# Reshaping a nanobody against RraB

The target is the ribonuclease E inhibitor RraB from a Chloroflexota bacterium: MGWLFRKKPAASGTAAMDSMVLGQLHKAGSDLAQPHEVDNFLYFPDETTARLAADRLRTSSNTVDVAPGAKGRDWCLKAVVVVIPTPQNIAEMRARMEAVAHALKGDYDGWGAPIVPKP

The binder starts as this nanobody: QVQLQESGGGLVQAGGSLRLSCAASGSTFSVNRMGWYRQAPGKQRELVAHSGSAGITNYADSVKGRFTISRDNAKNTVYLQMNSLKPEDTAVYYCNAAFGLRPPQYVDYWGQGTQVTVSS

Predicted complex (target, then binder):
């Protein structure tokens, strides 16, 4: 069961949440001066809405995938953005994701990335 | 639960080639970073190559120019083409995948390992 089924943090935009994730990446050994493949997770009530959101996000995302949510009651969208994860770049990315989620009655679950080790 | 299935290891003469494959199952999305590590007897596990789902690749200096990583995101499968093999490439090769559906947490999954032996 592990982390795939943990409760999500409450949705909170903002620099504080971004700083926490950036801090976790740094602490884990990621080189924040390098590009990261940043995963963004959005949830929508149905497939049609999720795929409409995916179409909107493809213009600003390197890849976008849509799949049924783990419980089968909602639809998950994963948008991958390649970015050097400065606070400004992350804030701009998050704002785009939140705007699409808001417009389509979805929920932005947040972002994360695997570590990019220092050279 | 993500599971990794490796194939393609074996015995080869120096200068030869092998192609490793690793398929990830149990995930509905493309797995983010997939790649290969290796461990020779008495040594620490070291990175060989990574490939991200959006196209970022990284190689260890010792294999650059000889090894090529590629992937098929639709199959969650990563490949390592190993050319111009040397005896120092002898090791157990482990597939690795980074997966997360609940940011910011990522879990590393590891394969069982496949032996690559390069003889003189």
């Amino acid at each position: 069961m592990g982390w795939l089924f943990r409760k999500k943090p409450a949705a909170s935009g903002t620099a504080a949440m971004d700083s926490m994730v950036l801090g976790q990446l740094h602490k884990a050994g990621s080189d924040l001066a390098q590009p990261h493949e940043v995963d963004n997770f959005l949830y929508f009530p149905d497939e049609t809405t999720a795929r409409l959101a995916a179409d909107r996000l493809r213009t600003s995302s390197n890849t976008v995938d849509v799949a049924p949510g783990a419980k089968g009651r909602d639809w998950c969208l994963k948008a991958v953005v390649v970015v050097i994860p400065t606070p400004q770049n992350i804030a701009e990315m998050r704002a785009r994701m939140e705007a699409v989620a808001h417009a389509l009655k979805g929920d932005y679950d947040g972002w994360g990335a695997p570590i990019v080790p220092k050279p | 639960q993500v599971q990794l299935q490796e194939s393609g290891g074996g015995l080869v003469q120096a200068g030869g080639s092998l192609r490793l494959s690793c398929a990830a199952s149990g995930s509905t999305f493309s797995v983010n970073r997939m790649g290969w590590y290796r461990q020779a007897p008495g040594k620490q596990r070291e990175l060989v190559a990574h490939s991200g789902s959006a196209g970022i690749t990284n190689y260890a200096d010792s294999v650059k120019g000889r090894f090529t990583i590629s992937r098929d995101n639709a199959k969650n499968t990563v490949y390592l083409q190993m050319n111009s093999l040397k005896p120092e490439d002898t090791a157990v090769y482990y597939c690795n995948a980074a997966f997360g559906l609940r940011p910011p947490q990522y879990v590393d999954y590891w394969g069982q390992g496949t032996q690559v032996t390069v003889s003189s």

The site is mostly β-strand, with acidic Glu37 and Asp39, basic Lys78, aromatic Phe41 and a loop carrying Pro114. The nanobody's CDR1 lies over Lys78, CDR2 hydrogen-bonds to Glu37 through its backbone, and CDR3 reaches Phe41 and Trp111. Numbering is sequential along each chain, not by an antibody scheme.

All structures and binding outcomes here are computer predictions, not measurements. Each mutant is built on, and compared with, the best design so far, called the template.

## N32W, G52K, R102D and P104V

These edits make for a far worse predicted binder. In the template, binder Asn32 hydrogen-bonds to target Glu37 and Asp39, Gly52 grazes Glu37, and Pro104 rests on Val21. The mutant has no reliable pose, so crowding by the large side chains at 32 and 52 is only a possibility.

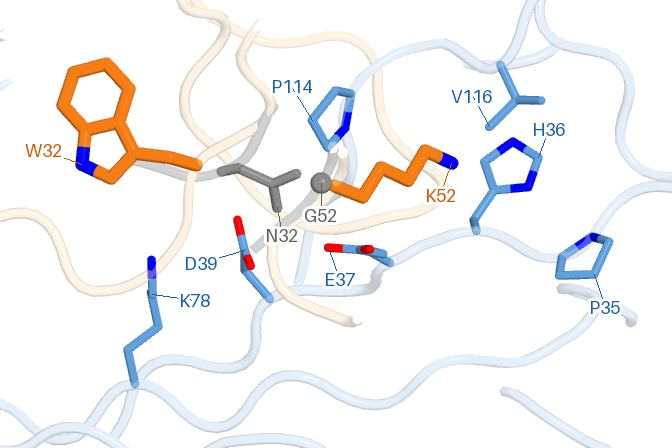
N32W and G52K are laid onto the template's pose near target Glu37, Asp39 and Pro114, with old side chains gray, new ones orange and target residues blue. Dashes in these pictures mark polar contacts in a single prediction; the description keeps to bonds found in a majority of the models.

## R102G and V107D

This form is predicted to perform worse than the template. Neither CDR3 residue had a steady hold on the target, and the mutant cannot be placed with confidence, so the contacts do not explain the loss.

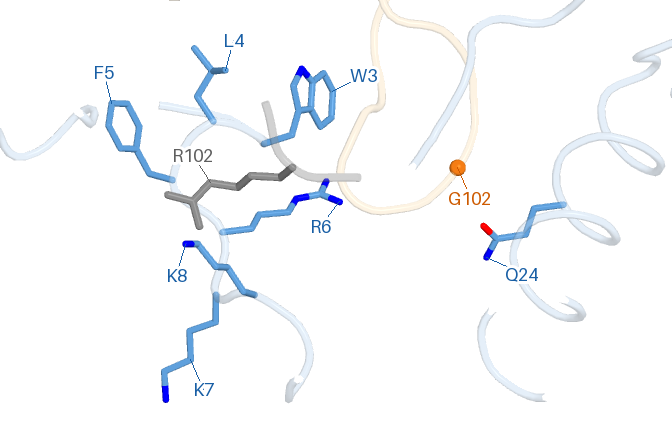
R102G is laid onto the template's pose, with target Trp3 through Lys8 and Gln24.

## S30A, S53G, F99Y and R102I

This set underperforms the template in the prediction. Binder Ser30 and Ser53 bonded to target Lys78 and Glu37 through backbone atoms, which the replacements still have, while Phe99 and Arg102 made no lasting contact. With the new pose uncertain, the cause stays open.

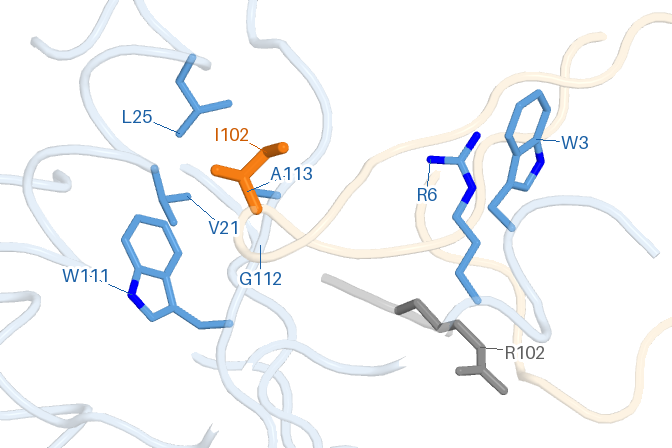
R102I is overlaid on the template's pose, with target Trp3, Val21 and Trp111.

## G52R, G55A, R102Q and V107A

Relative to the template, these edits weaken the predicted interaction. Both CDR2 glycines sat by target Glu37, Gly55 bonding to it through the backbone, whereas the two CDR3 residues had no stable partner. No dependable pose emerges, but side chains at the glycine positions may distort the turn.

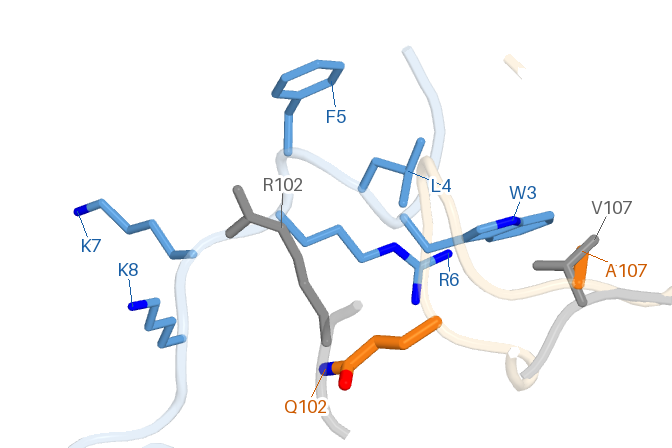
R102Q and V107A are laid onto the template's pose, with target Trp3 through Lys8.

## T28I, N32D, S53I and R102Y

This mutant behaves as an improved binder in the model and becomes the template. In a shifted pose, binder Ile28 packs against target Ala67, which threonine only brushed. Ile53 keeps the backbone bond to Glu37 and adds contact with Thr63, and Tyr102 lies against Phe41, Tyr43 and Asp109, where arginine held nothing.

Binder Asp32 trades asparagine's hydrogen bonds for a salt bridge to target Lys78, at the price of sitting near the like-charged Asp39. Added nonpolar packing and charge pairing are both plausible gains, but no edit can take sole credit.

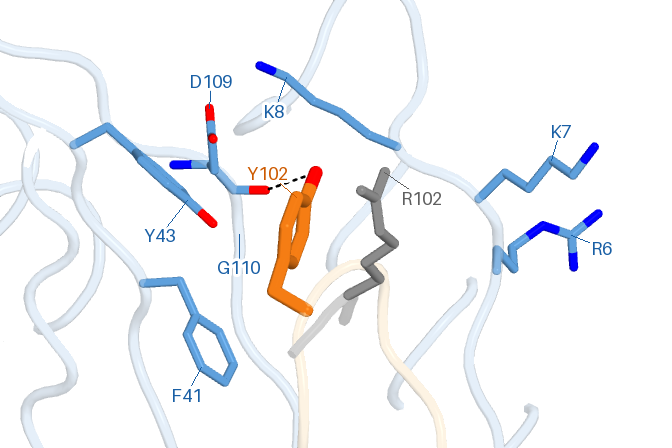
R102Y is shown with target Phe41, Tyr43, Asp109 and Gly110.

## A54E, L101N, Y102R and P104N

These edits make for a much poorer predicted binder. They replace binder Ala54, which lay against target Glu37 and Asn62, and CDR3 residues that touched Phe41, Tyr43 and Phe5. The pose is unresolved, though a glutamate beside Glu37 would be expected to repel it.

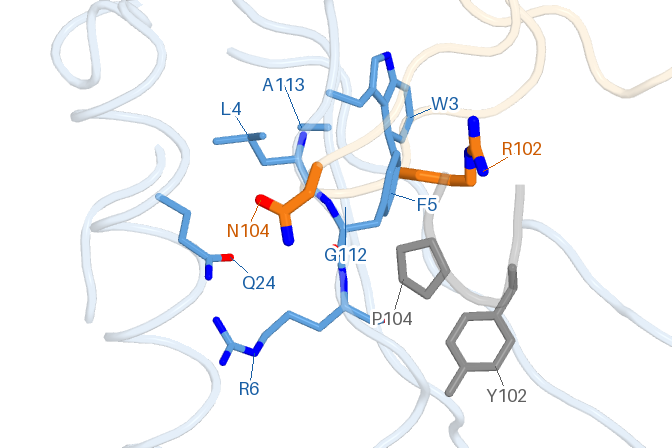
Y102R and P104N are overlaid on the template's pose, with target Trp3, Phe5 and Gly112.

## F29E, I56V, L101N and Y106V

This form is predicted to perform far below the template. Binder Phe29 covered target Asp65, Ala67, Cys76 and Lys78; Ile56 covered Pro35 through Glu37; Leu101 skimmed Phe41; and Tyr106 met the N-terminus. No convincing pose remains. Swapping Phe29's ring for an acid near Asp65 is one likely cost.

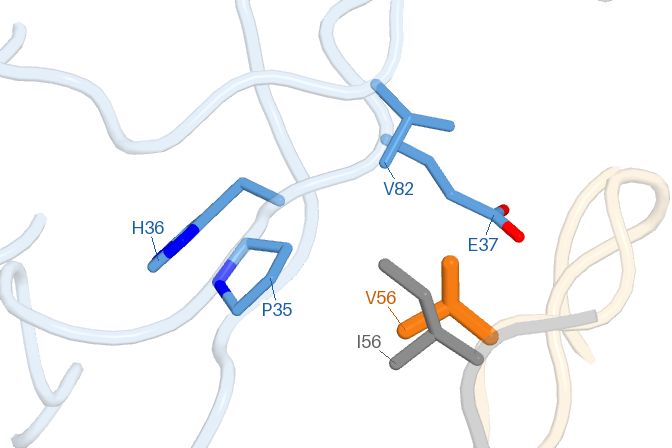
I56V is shown with target Pro35, His36, Glu37 and Val82.

## D32E, I56M, Y102G and Y106W

In the prediction, this set falls short of the template. Binder Glu32 keeps the salt bridge to target Lys78, and Met56 reaches Val82 but loses the backbone bond to Glu37. Gly102 gives up tyrosine's packing, though Pro103 now meets Phe41, and Trp106 lies on Pro114 instead of the N-terminus. Ile28 also leaves Ala67. Gains and losses are too mixed to single out a cause.

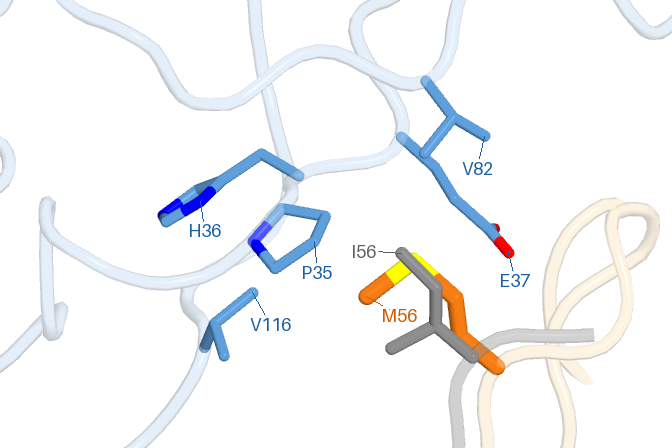
I56M is shown with target Pro35, His36, Glu37, Val82 and Val116.

## F29L, I53F, G100S and L101V

These edits make the modelled interaction much weaker, and no trustworthy pose results. Binder Gly100 and Leu101 had only glancing contacts, so suspicion falls more on the other two. Leucine may underfill Phe29's place by target Cys76, and phenylalanine may fit poorly where Ile53 met Thr63.

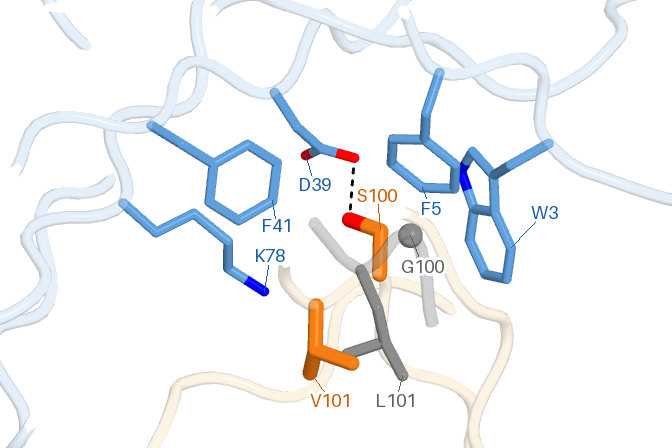
G100S and L101V are shown with target Asp39, Phe41 and Lys78.

## A54F and G55L

This mutant behaves as a severely compromised binder in the model. Both original CDR2 residues hydrogen-bonded to target Glu37 through the backbone. The mutant has no settled pose, and I suspect that this turn runs too close to the target to accept bulky side chains.

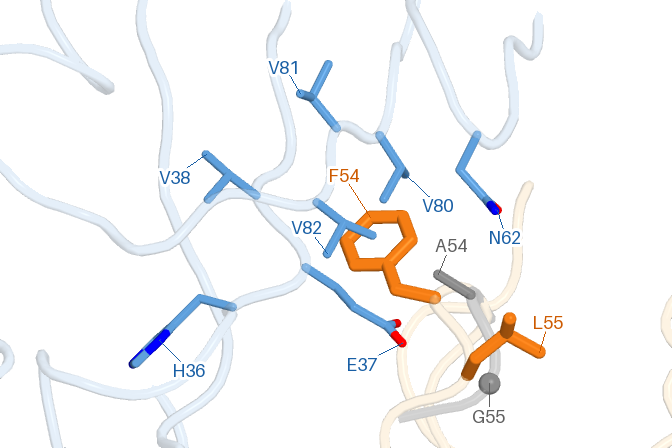
A54F and G55L are laid onto the template's pose, with target Glu37, Asn62 and Val82.

## I53D and G100A

This pair makes for a far worse predicted binder, without a credible pose. Alanine adds just a methyl group where binder Gly100 grazed target Asp39 and Phe41. Asp53 seems the likelier problem, replacing hydrophobic contact on Thr63 with a negative charge near Glu37 and Asp65.

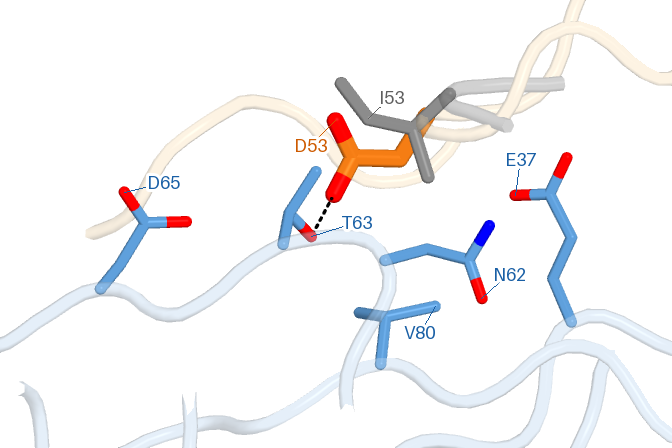
I53D is shown with target Glu37, Thr63, Asp65 and Val80.

## R33I and G100M

This form is predicted to perform better than the template, and replaces it. Binder Arg33 hydrogen-bonded to the backbone of target Ile115; isoleucine instead packs on the Pro114 ring. Met100 extends across Asp39, Gly112, Ala113 and Pro114, where glycine offered no side chain.

The pose adjusts, bringing binder Asn58 onto target Pro117 and loosening CDR3 from the N-terminus. The two hydrophobic side chains probably fill space around Pro114, though their shares cannot be separated.

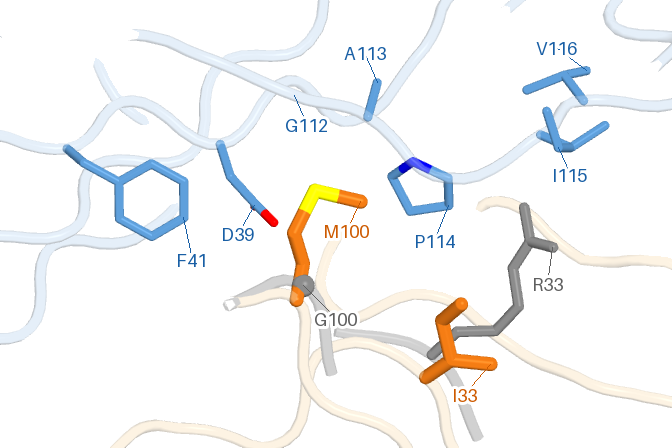
G100M and R33I are shown with target Asp39, Gly112, Ala113 and Pro114.

## I33M and G55A

This pair ranks below the template in predicted binding. Binder Met33 keeps target Pro114 and adds Trp3, but Ala55 loses glycine's backbone bond to Glu37. The pose shifts and Ala54 leaves Asn62. This suggests that even a methyl group may unsettle the CDR2 turn, although Met33 could contribute.

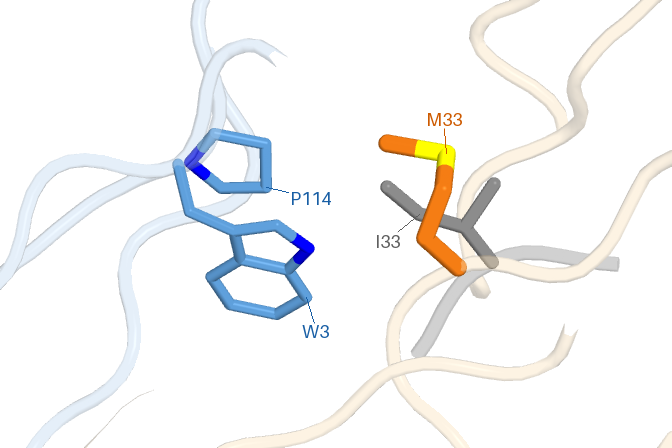
I33M is shown with target Trp3 and Pro114.

## I33R and G52E

These edits greatly weaken the predicted interaction. Binder Arg33 only brushes target Pro114, where isoleucine packed, and Glu52 presses its charge against Glu37. The binder shifts, losing Asn58's contact with Pro117 and Tyr102's with Phe41. Repulsion probably contributes, but mutants with lysine or arginine at 52 also fell behind, so lack of room may matter too.

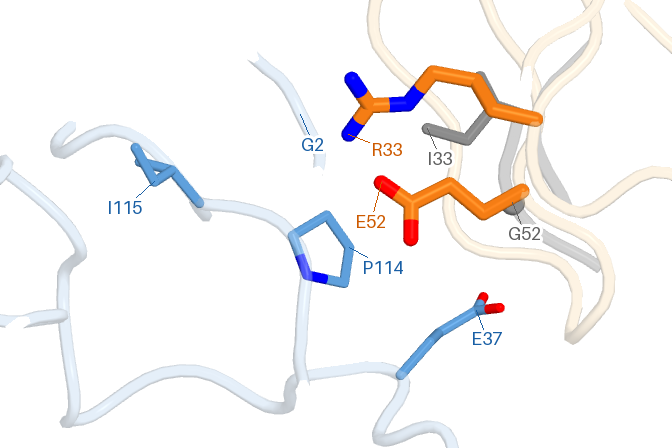
I33R and G52E are shown with target Glu37, Pro114 and Ile115.

## I53L, M100A, Y102R and Q105E

This mutant behaves as a poorer binder in the model. Binder Leu53 keeps the Glu37 bond but loses target Thr63 and Val80, and Ala100 touches Phe41 in place of methionine's broad patch. Arg102 gains salt bridges to Asp74 and Asp109, while position 105 stays unengaged. In the shifted pose, the new charge pairs apparently fail to repay the lost packing.

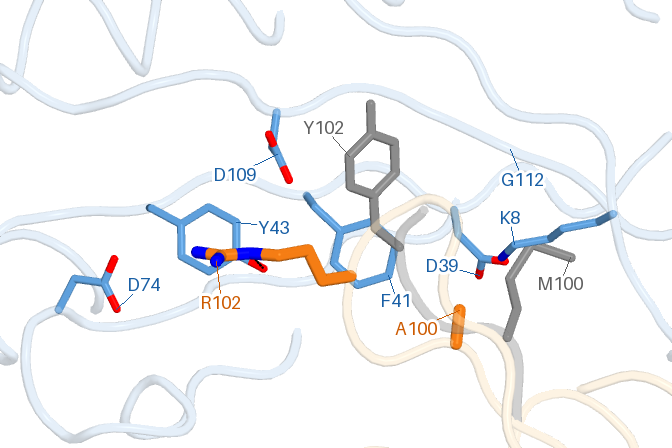
Y102R and M100A are shown with target Phe41, Tyr43, Asp74 and Asp109.

## F99I and Y102G

This pair makes for a better predicted binder and becomes the template. Binder Ile99 just reaches target Lys78, while Gly102 surrenders tyrosine's contacts with Asp109 and Gly110 and only skims Phe41. The gains appear next door: Pro103 settles on Phe41 and Gly110, and Met100, though leaving Ala113, adds a backbone bond to Lys78.

Glycine may let CDR3 seat differently. It also appeared in two weaker mutants, however, so any benefit probably depends on its neighbors.

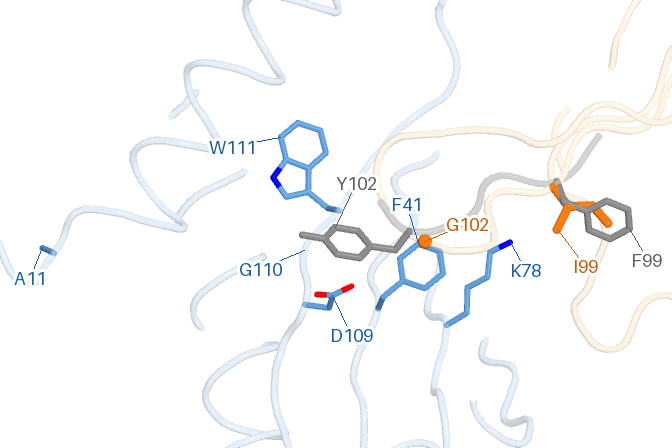
Y102G and F99I are shown with target Phe41, Lys78, Asp109 and Gly110.

## I28F, I53K, M100E and L101Y

This form is predicted to perform far worse than the template, and its placement is uncertain. It replaces binder Ile28 on target Ala67, Ile53 on Thr63 and Val80, Met100 on Asp39 and Phe41, and the lightly engaged Leu101. Two well-packed hydrophobic residues become charged, and Glu100 would probably face Asp39.

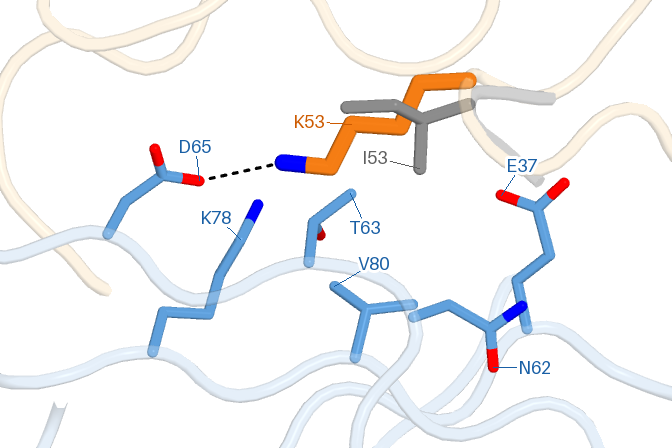
I53K is shown with target Glu37, Thr63, Asp65 and Val80.

## F29R, S30Y, D32E and I56L

This set underperforms the template by a wide predicted margin. Binder Arg29 exchanges phenylalanine's broad packing for a hydrogen bond to the backbone of target Pro68. Tyr30 still bonds to Asp65, and Leu56 preserves isoleucine's contacts. Glu32 retains Lys78 but now approaches Glu37 as well as Asp39. The binder moves, pulling Ile28 and Ile53 off their patches, so lost packing and added repulsion may both count.

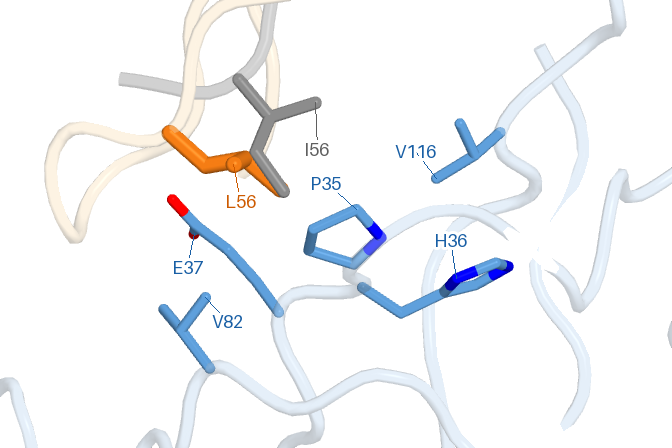
I56L is shown with target Pro35, His36, Glu37 and Val82.

## The resulting design and what RraB wants

The best design overall carries T28I, N32D, R33I, S53I, F99I, G100M and R102G: QVQLQESGGGLVQAGGSLRLSCAASGSIFSVDIMGWYRQAPGKQRELVAHSGIAGITNYADSVKGRFTISRDNAKNTVYLQMNSLKPEDTAVYYCNAAIMLGPPQYVDYWGQGTQVTVSS

It is predicted to bind far better than the starting nanobody, with moderate confidence in the modelled interface.

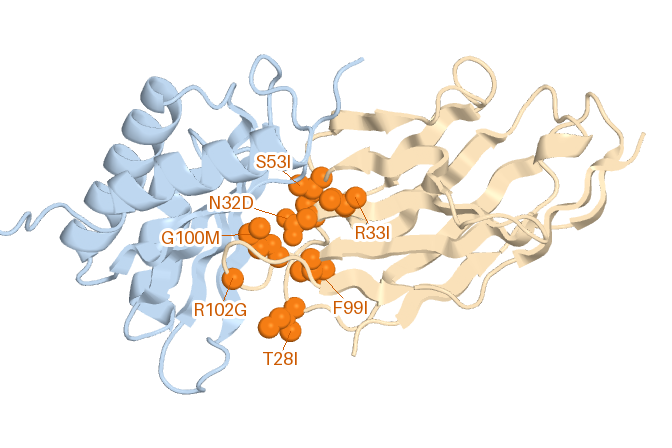
The final complex has the target pale blue, the binder pale orange and the side chains that differ from the start as orange spheres.

Since edits always came in groups, the preferences are inferences. In CDR1, the predictions favor Ile28 on target Ala67, an aromatic Phe29 across Cys76 and Lys78, Ser30 bonding to Asp65, a short acidic Asp32 paired with Lys78, and a hydrophobic Ile33 on Pro114.

In CDR2, they favor small residues at 52, 54 and 55, keeping the backbone close to target Glu37. Ile53 packs on Thr63 and Val80, and Ile56 covers Pro35 and His36.

In CDR3, they favor a long nonpolar Met100 over target Asp39, Phe41 and Gly112, Pro103 against Phe41 and Trp111, and Tyr106 bonding to Asp39 beside Pro114. Binder position 102 needs no large side chain when paired with Ile99.

The predictions argue against bulk in the CDR2 turn, further acids facing target Glu37 or Asp39, and trading the packed side chains at binder positions 29, 53 and 100 for charged ones.